Engineer: The target is a ChsH2 C-terminal OB-fold domain-containing protein from Streptomyces.

Target sequence: MGPRGTVTTYCIVNIKAKNLDIEVPYVYAHIALDGADLALHGRIGGIPYDQVRMGLRVEPVWTDGGRHPDHYRPTGEPDADYETYKELL

Starting nanobody sequence: QVQLVETGGGLVQAGGSLRLSCAASGNIFSINLMGWFRQAPGKQRELVAAINSNRSAPYADSVKGRFTISRDNTKGSVYLQMNSLKPEDTAVYYCAASEGFSLRSPGSYWGRGTQVTVSS

Predicted structure:
């Protein structure tokens, strides 16, 4: 179980790329991880794509023994304060 | 390449309102993130509000509830409605745009700025 994070910025990907198994539309996000000055990119799932927003609190979802999460999903926490992620915008 | 031009600045009394507009031209459909920064004399430039192409819009605490950012993706325009203005809002306001996830990236686009002055 990896650290929780905050969606800082995202985009909706509507074009299915060649050799990509992911259904479109999907959300590709920049995620600031708790507890470290570290951010990464990941897919957001477990929420309708039109409800994803900057500040959304997320947690990793693991579907196999992979070295990285399959995607991130909402935690149900209130949205993060803008002041906590503004410097990453 | 994208060019940004701000309009709508000026002098207003405290408690008043202004609406800033930012017109983008060029390759506007590649823009994901847009926003408004402001810089008061002797202070560091700060991000006031941002908005992505899906219209998610976070605000600095100092302006939340008073300022509203909005966006017209077809025109490539972004707007800042500023209500209940205070002298502390006095600054040059800059429009910024990015094709990616950060307005602070070297490839981001910036306008020349528009002065907003709020008198007591």
């Amino acid at each position: 179980m990896g650290p929780r994070g905050t969606v800082t910025t995202y985009c909706i990907v509507n074009i299915k790329a060649k050799n990509l198994d992911i259904e479109v539309p999907y959300v590709y996000a920049h995620i600031a991880l708790d507890g470290a000055d570290l951010a990464l990119h990941g897919r957001i799932g477990g929420i309708p794509y039109d409800q994803v927003r900057m500040g959304l609190r997320v947690e990793p979802v693991w579907t196999d023994g992979g070295r990285h999460p399959d995607h991130y999903r909402p935690t149900g926490e209130p949205d993060a304060d803008y002041e906590t992620y503004k410097e990453l915008l | 390449q994208v060019q940004l031009v701000e309009t709508g600045g000026g002098l207003v009394q405290a408690g008043g309102s202004l609406r800033l507009s930012c017109a983008a031209s060029g390759n506007i459909f590649s823009i994901n993130l847009m926003g408004w920064f402001r810089q008061a004399p002797g202070k560091q430039r700060e991000l006031v509000a941002a908005i992505n192409s899906n219209r998610s819009a976070p605000y600095a605490d100092s302006v939340k509830g008073r300022f509203t950012i909005s966006r017209d993706n077809t025109k490539g325009s972004v707007y800042l409605q500023m209500n209940s203005l205070k002298p502390e809002d006095t600054a040059v306001y800059y429009c910024a745009a990015s094709e990616g996830f950060s307005l602070r990236s070297p490839g981001s686009y910036w306008g020349r700025g528009t002065q907003v002055t709020v008198s007591s």

Analyst: Every structure and binding effect discussed here is predicted, and none is measured.

Engineer: The first trial is S56G in the binder's CDR2, numbering sequentially along each chain. Which direction does the predicted affinity move?

Analyst: Downward. The binder's Ser56 rests against the target's Tyr10, Arg53 and Met54 and hydrogen-bonds to the Met54 backbone. With glycine, no reliable binding arrangement emerges, perhaps because the side chain helps anchor the loop. The starting design remains the template, the best design so far.

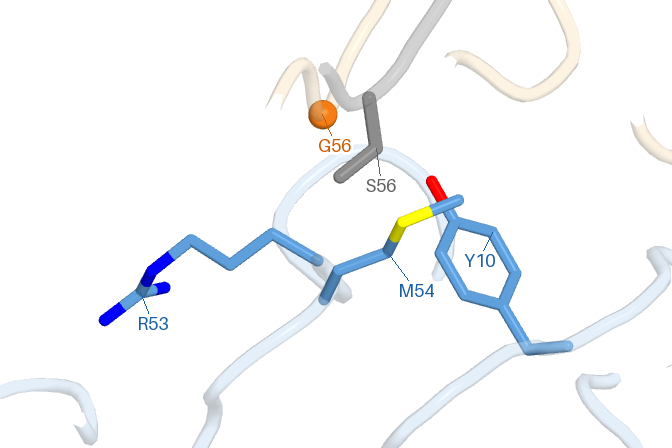
S56G beside target Tyr10, Arg53 and Met54, with the old side chain gray, the new one orange and target residues blue. Throughout, dashed lines are the polar contacts of just the one model drawn; the text counts only contacts that most of the models share.

Engineer: In the computational model, does S108A in CDR3 tighten or loosen the complex?

Analyst: It tightens the complex. Neither serine nor alanine keeps a steady contact with the target here, so the contacts don't explain the gain. S108A joins the template.

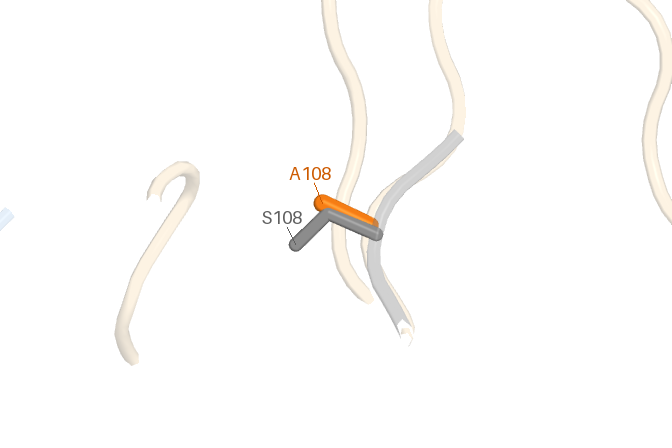
S108A, with no target residue near enough to be drawn.

Engineer: Would a variant with S56N and P58V, both in CDR2, be a stronger or a weaker candidate for binding?

Analyst: Stronger, the prediction suggests. Binder Asn56 keeps serine's contacts, including the bond to the target's Met54 backbone, and Val58 lies against target Met54 and Tyr82 as proline does. Elsewhere, binder Asn52 gains a hydrogen bond to target Thr9 and binder Arg104 gains one to the target's Glu87 backbone, while binder Leu33 leaves Met54. Neither substitution can be credited alone, and both are carried forward.

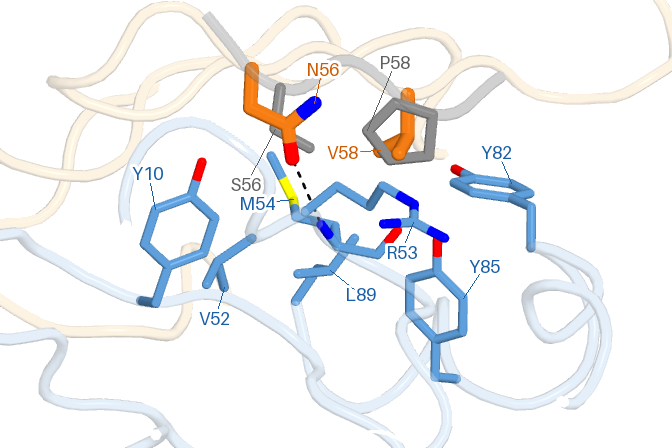
S56N and P58V, with target residues including Tyr10, Arg53, Met54 and Tyr82.

Engineer: Is N56L together with F101R in CDR3 expected to enhance or reduce affinity?

Analyst: It is expected to reduce it greatly. In the template, binder Phe101 nestles among the target's Thr9, Tyr10, Cys11, Tyr28, His30 and His41. The variant cannot be placed on the target with confidence. A charge may suit that ring-rich patch poorly, and leucine lacks asparagine's polar group, but this trial cannot separate the two effects.

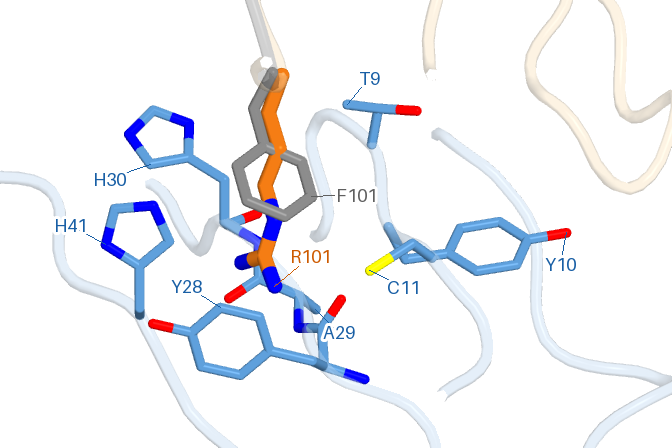
F101R laid onto the earlier design's pose, with target residues including Tyr10, Tyr28, His30 and His41.

Engineer: Is the A50G variant, altered in CDR2, a stronger or weaker binder than the template?

Analyst: Much weaker, as modelled. Binder Ala50 only grazes the target's Met54 and Leu89, and glycine makes no lasting contact. Binder Asn56 gains a hydrogen bond to target Tyr10, but binder Asn32 loses its bond to that residue's backbone, and binder Leu33 and Ala60 come away from target Thr9 and Tyr82, respectively. The methyl group may support the surrounding binding surface.

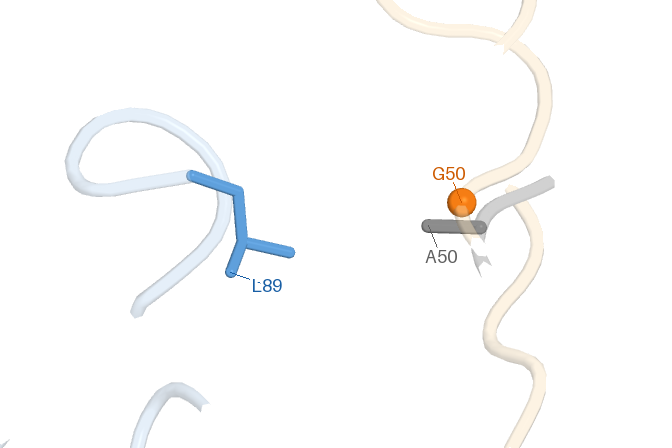
A50G beside target Leu89.

Engineer: Which way does the predicted affinity move with F101K alone?

Analyst: Sharply downward. Lysine reaches the target's Thr9 and His41 but gives up Tyr10, Cys11, Tyr28 and His30. Binder Asn52 also loses its hydrogen bonds to target Thr9 and Tyr10. A thin, charged chain probably cannot fill the space that the flat ring occupies.

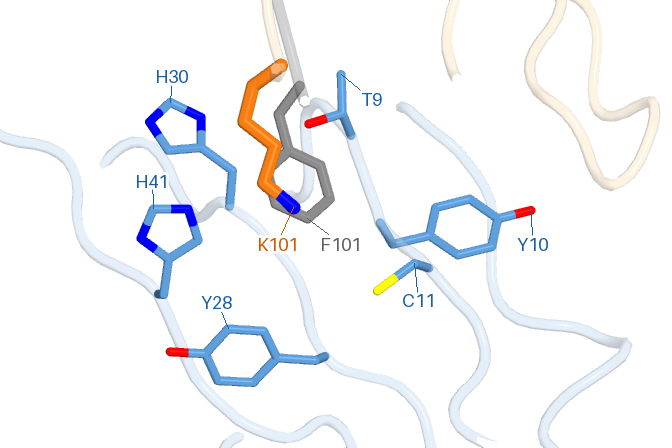
F101K among target Thr9, Tyr10, Cys11, Tyr28, His30 and His41.

Engineer: Does A50S tighten or loosen the modelled complex?

Analyst: It loosens it considerably. Serine brushes the target's Met54 and Leu89 just as alanine does, yet binder Asn32 and Asn52 lose their bonds to target Tyr10 and Thr9, respectively, and binder Asn54 leaves target Ile12. A hydroxyl may be costly between these nonpolar neighbors.

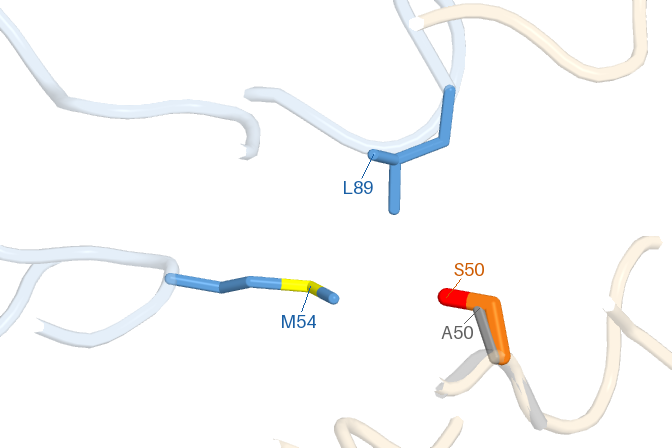
A50S near target Met54 and Leu89.

Engineer: Would S102A in CDR3 make a stronger or a weaker candidate?

Analyst: Weaker, going by the prediction. Either residue makes only glancing contact with the target's Leu88 and Leu89. Binder Arg104 gains a backbone bond with Leu89, but binder Leu33 loses its packing there, and binder Asn52 loses hold of target Thr9 and Met54. The cost seems indirect, possibly through loop shape.

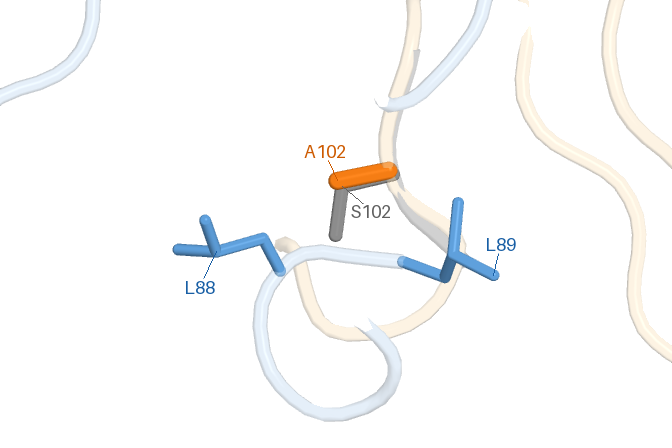
S102A near target Leu88 and Leu89.

Engineer: Is N32L in CDR1 expected to be affinity-enhancing or affinity-reducing?

Analyst: Expected to be reducing. Binder Asn32 hydrogen-bonds to the target's Tyr10 backbone, which a leucine side chain cannot do, and leucine merely skims target Cys11. Binder Asn52 again loses target Thr9 and Met54. The added hydrocarbon appears to earn little packing in return.

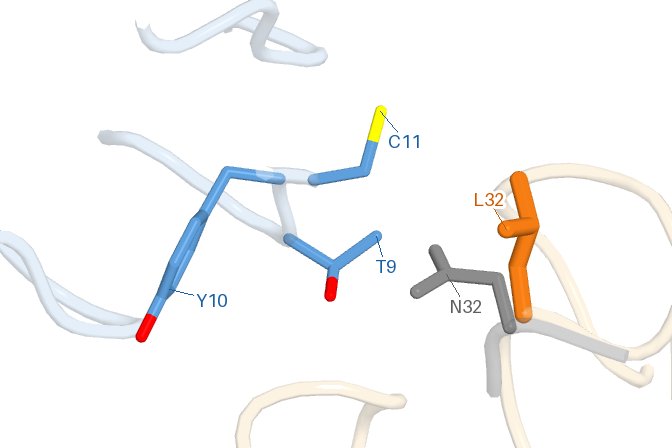
N32L beside target Thr9, Tyr10 and Cys11.

Engineer: With L33W in CDR1 and Y59F in CDR2, is the binder stronger or weaker than the template?

Analyst: It is predicted to be far weaker. Binder Leu33 sits against the target's Thr9 and Leu89, while binder Tyr59 hardly reaches target Tyr82. The variant has no dependable docked position. Tryptophan may be too bulky, though the lost hydroxyl at position 59 could also matter.

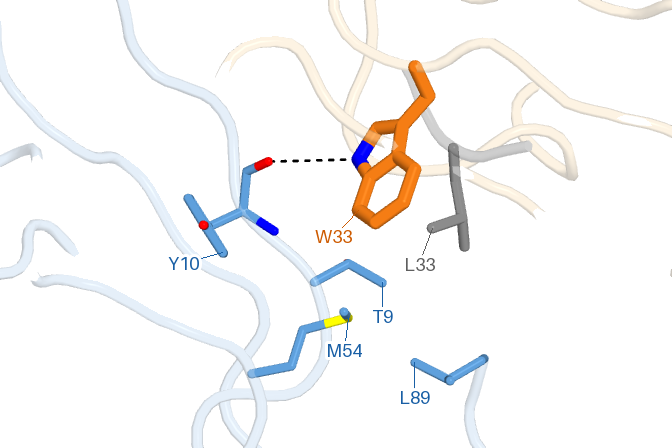
L33W with target Thr9, Tyr10, Met54 and Leu89.

Engineer: Where does the computed affinity go with N32I plus L103I in CDR3?

Analyst: Steeply downward. Binder Ile32 lacks the bond to the target's Tyr10 backbone, and position 103 stays at the fringe of target Leu89. Binder Ser102 gains a bond to the Leu89 backbone, but binder Asn52 loses its bonds to target Thr9 and Tyr10. The resemblance to N32L points toward position 32, without isolating it.

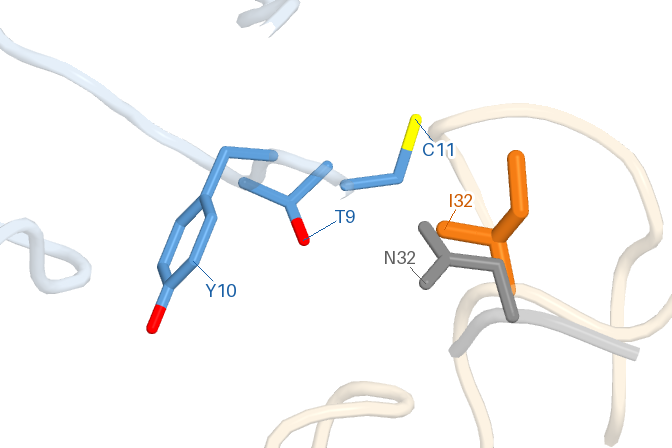
N32I beside target Thr9, Tyr10 and Cys11.

Engineer: In the model, does N54S in CDR2 tighten or loosen the complex?

Analyst: Neither; the modelled strength is about the same. Binder Asn54 hydrogen-bonds to the target's Tyr10 and leans on Tyr10 and Ile12. Serine keeps only the packing against Tyr10, which suggests the other contacts add little. The template retains Asn54.

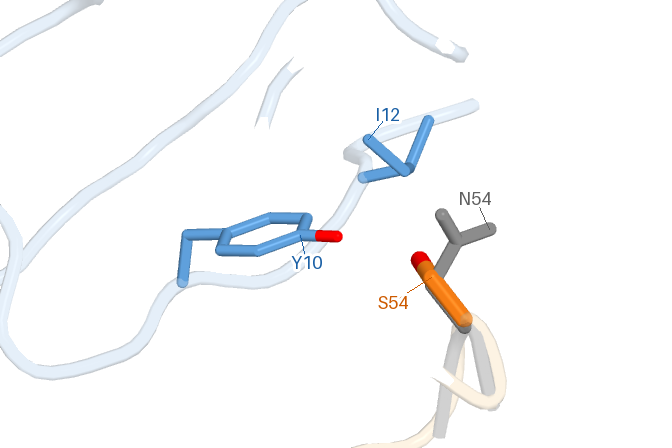
N54S with target Tyr10 and Ile12.

Engineer: Would R104H in CDR3 give a stronger or a weaker candidate?

Analyst: A much weaker one, by prediction. Binder Arg104 forms a salt bridge with the target's Glu87 and hydrogen-bonds to the backbone of Lys86, Glu87 and Leu89. Histidine still touches Glu87 and bonds to Leu89, as binder Ser102 and Leu103 now do, but the salt bridge and the other backbone bonds disappear. Shorter and mostly neutral, it probably lacks the necessary reach and charge.

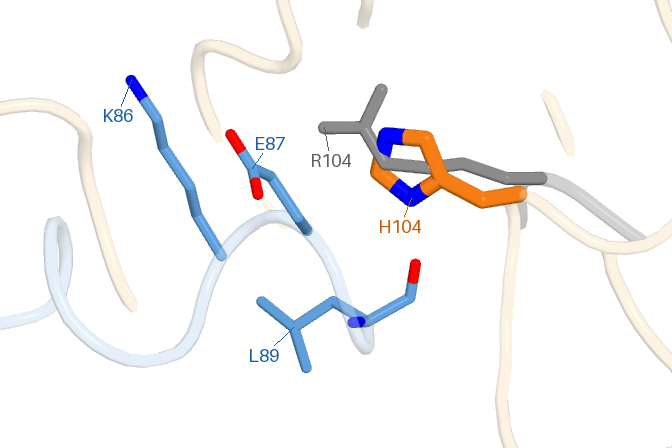
R104H with target Lys86, Glu87 and Leu89.

Engineer: Is L33M expected to enhance or reduce affinity?

Analyst: The expectation is a large reduction. Methionine keeps leucine's contact with the target's Thr9 but loses Leu89. Binder Ser102 gains a bond to the Leu89 backbone, while binder Asn32 and Asn52 lose bonds to target Tyr10 and Thr9. Both side chains are hydrophobic, so leucine's branched shape may be what counts.

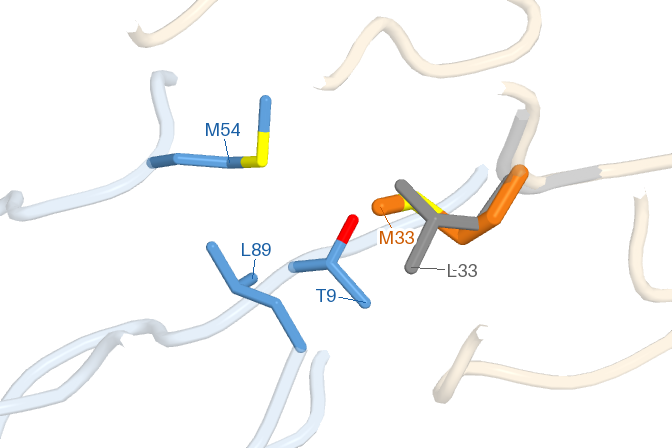
L33M with target Thr9, Met54 and Leu89.

Engineer: Is the A50P variant a stronger or weaker binder than the template?

Analyst: Stronger, as computed. Where alanine only brushes the target's Met54 and Leu89, proline settles against Tyr82 and Leu89. The gain comes even though binder Asn32 loses its bond to target Tyr10, and binder Leu33 and Asn56 lose packing against target Leu89 and Met54, respectively. Alongside the glycine and serine results, this suggests a site that rewards compact nonpolar bulk. A50P enters the template.

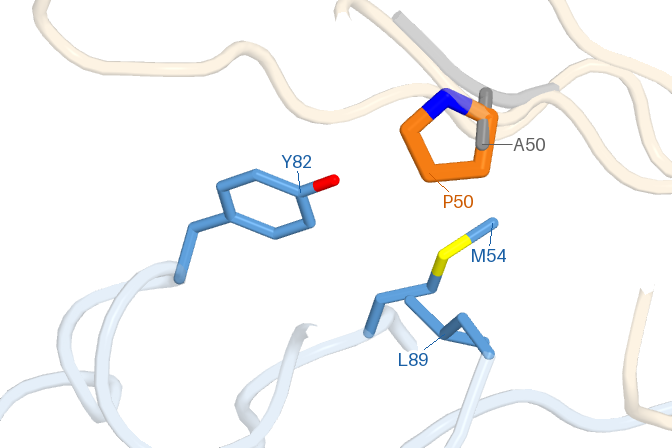
A50P with target Met54, Tyr82 and Leu89.

Engineer: Which direction does the predicted affinity move with I31L in CDR1?

Analyst: It stays about where it is. Neither side chain touches the target consistently. Binder Leu33 regains contact with target Leu89, with no clear benefit, so the template keeps Ile31.

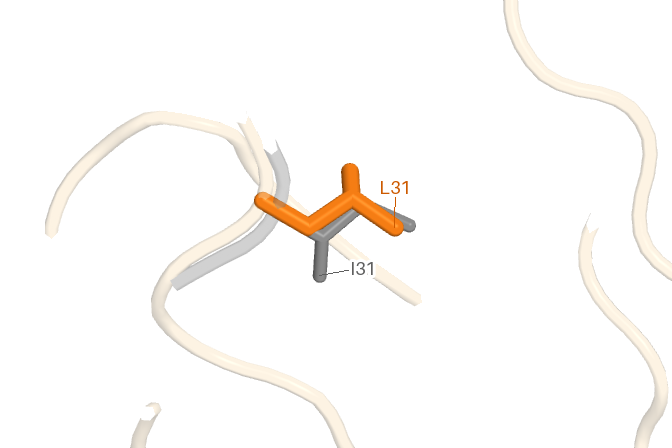
I31L, with no target residue close enough to show.

Engineer: Do N32I and N56I together tighten or loosen the modelled complex?

Analyst: They loosen it greatly. In this template, binder Asn32 only skirts the target's Tyr10 and Cys11, while binder Asn56 lies against target Tyr10 and Arg53 and bonds to the Met54 backbone. With both isoleucines, the binder's placement becomes uncertain. Losing polar groups near the target's backbone is a plausible cause, but the share of each substitution is unknown.

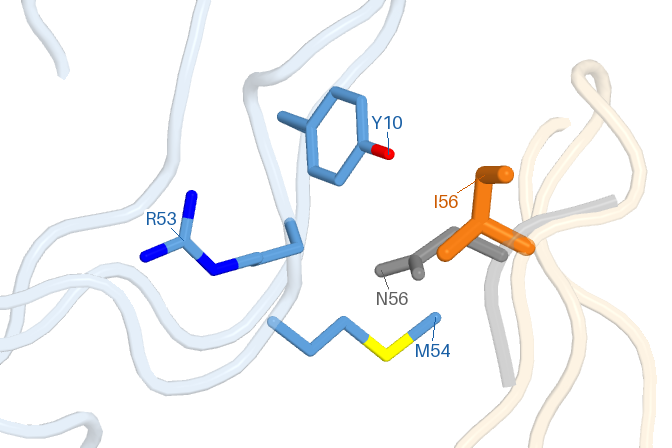
N56I with target Tyr10, Arg53 and Met54.

Engineer: Would P50I with R104Y be a stronger or a weaker candidate?

Analyst: Far weaker, the model indicates. Binder Ile50 contacts the target's Met54 and Leu89 but loses Tyr82. Binder Tyr104 rests on target Glu87 and Leu89 without arginine's salt bridge or hydrogen bonds. The binder shifts, its Asn52 losing target Thr9 and Met54 and its Asn54 losing packing against target Tyr10. The missing polar contacts echo R104H, although isoleucine may contribute too.

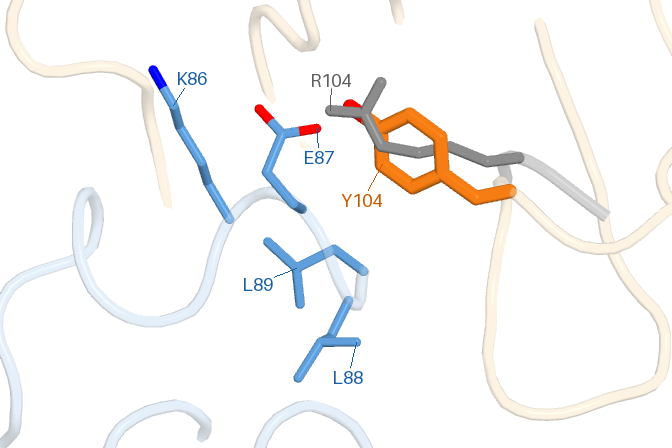
R104Y with target Lys86, Glu87, Leu88 and Leu89.

Engineer: Which design is best overall?

Analyst: The one carrying A50P, S56N, P58V and S108A. It is predicted to bind far better than the start, and its interface is modelled with confidence.

Final sequence: QVQLVETGGGLVQAGGSLRLSCAASGNIFSINLMGWFRQAPGKQRELVAPINSNRNAVYADSVKGRFTISRDNTKGSVYLQMNSLKPEDTAVYYCAASEGFSLRSPGAYWGRGTQVTVSS

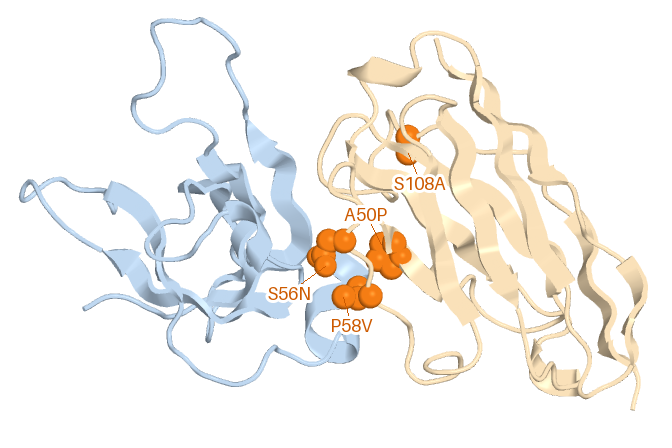
The whole final complex, with the target pale blue, the binder pale orange and side chains that differ from the start as orange spheres.

Engineer: What does this target want from a binder?

Analyst: The predictions favor two CDR3 anchors: an aromatic Phe101 in the target patch around Tyr10, Tyr28, His30 and His41, and a long, positive Arg104 for target Glu87 and the nearby backbone. They also favor well-fitted nonpolar residues, with binder Leu33 against target Thr9, and binder Pro50 and Val58 on the surface formed by target Met54, Tyr82 and Leu89. The binder's framework Leu47 and Ala60 also meet Tyr82, though no trial varies them.

Small polar side chains appear to suit the target's exposed backbone, with binder Asn52 bonding at Tyr10 and binder Asn56 at Met54. Asn52 is never substituted, and Asn56 and Val58 are supported only as a pair. Elsewhere on the binder, the predictions favor keeping Asn32 and Ser102, tolerate N54S and I31L, and prefer Ala108 for no evident reason.

They argue against glycine at binder positions 50 or 56, serine at 50, leucine at 32, methionine at 33, lysine at 101 and histidine at 104. Tryptophan at 33 and leucine or isoleucine at 56 also look risky, although that evidence comes only from paired substitutions.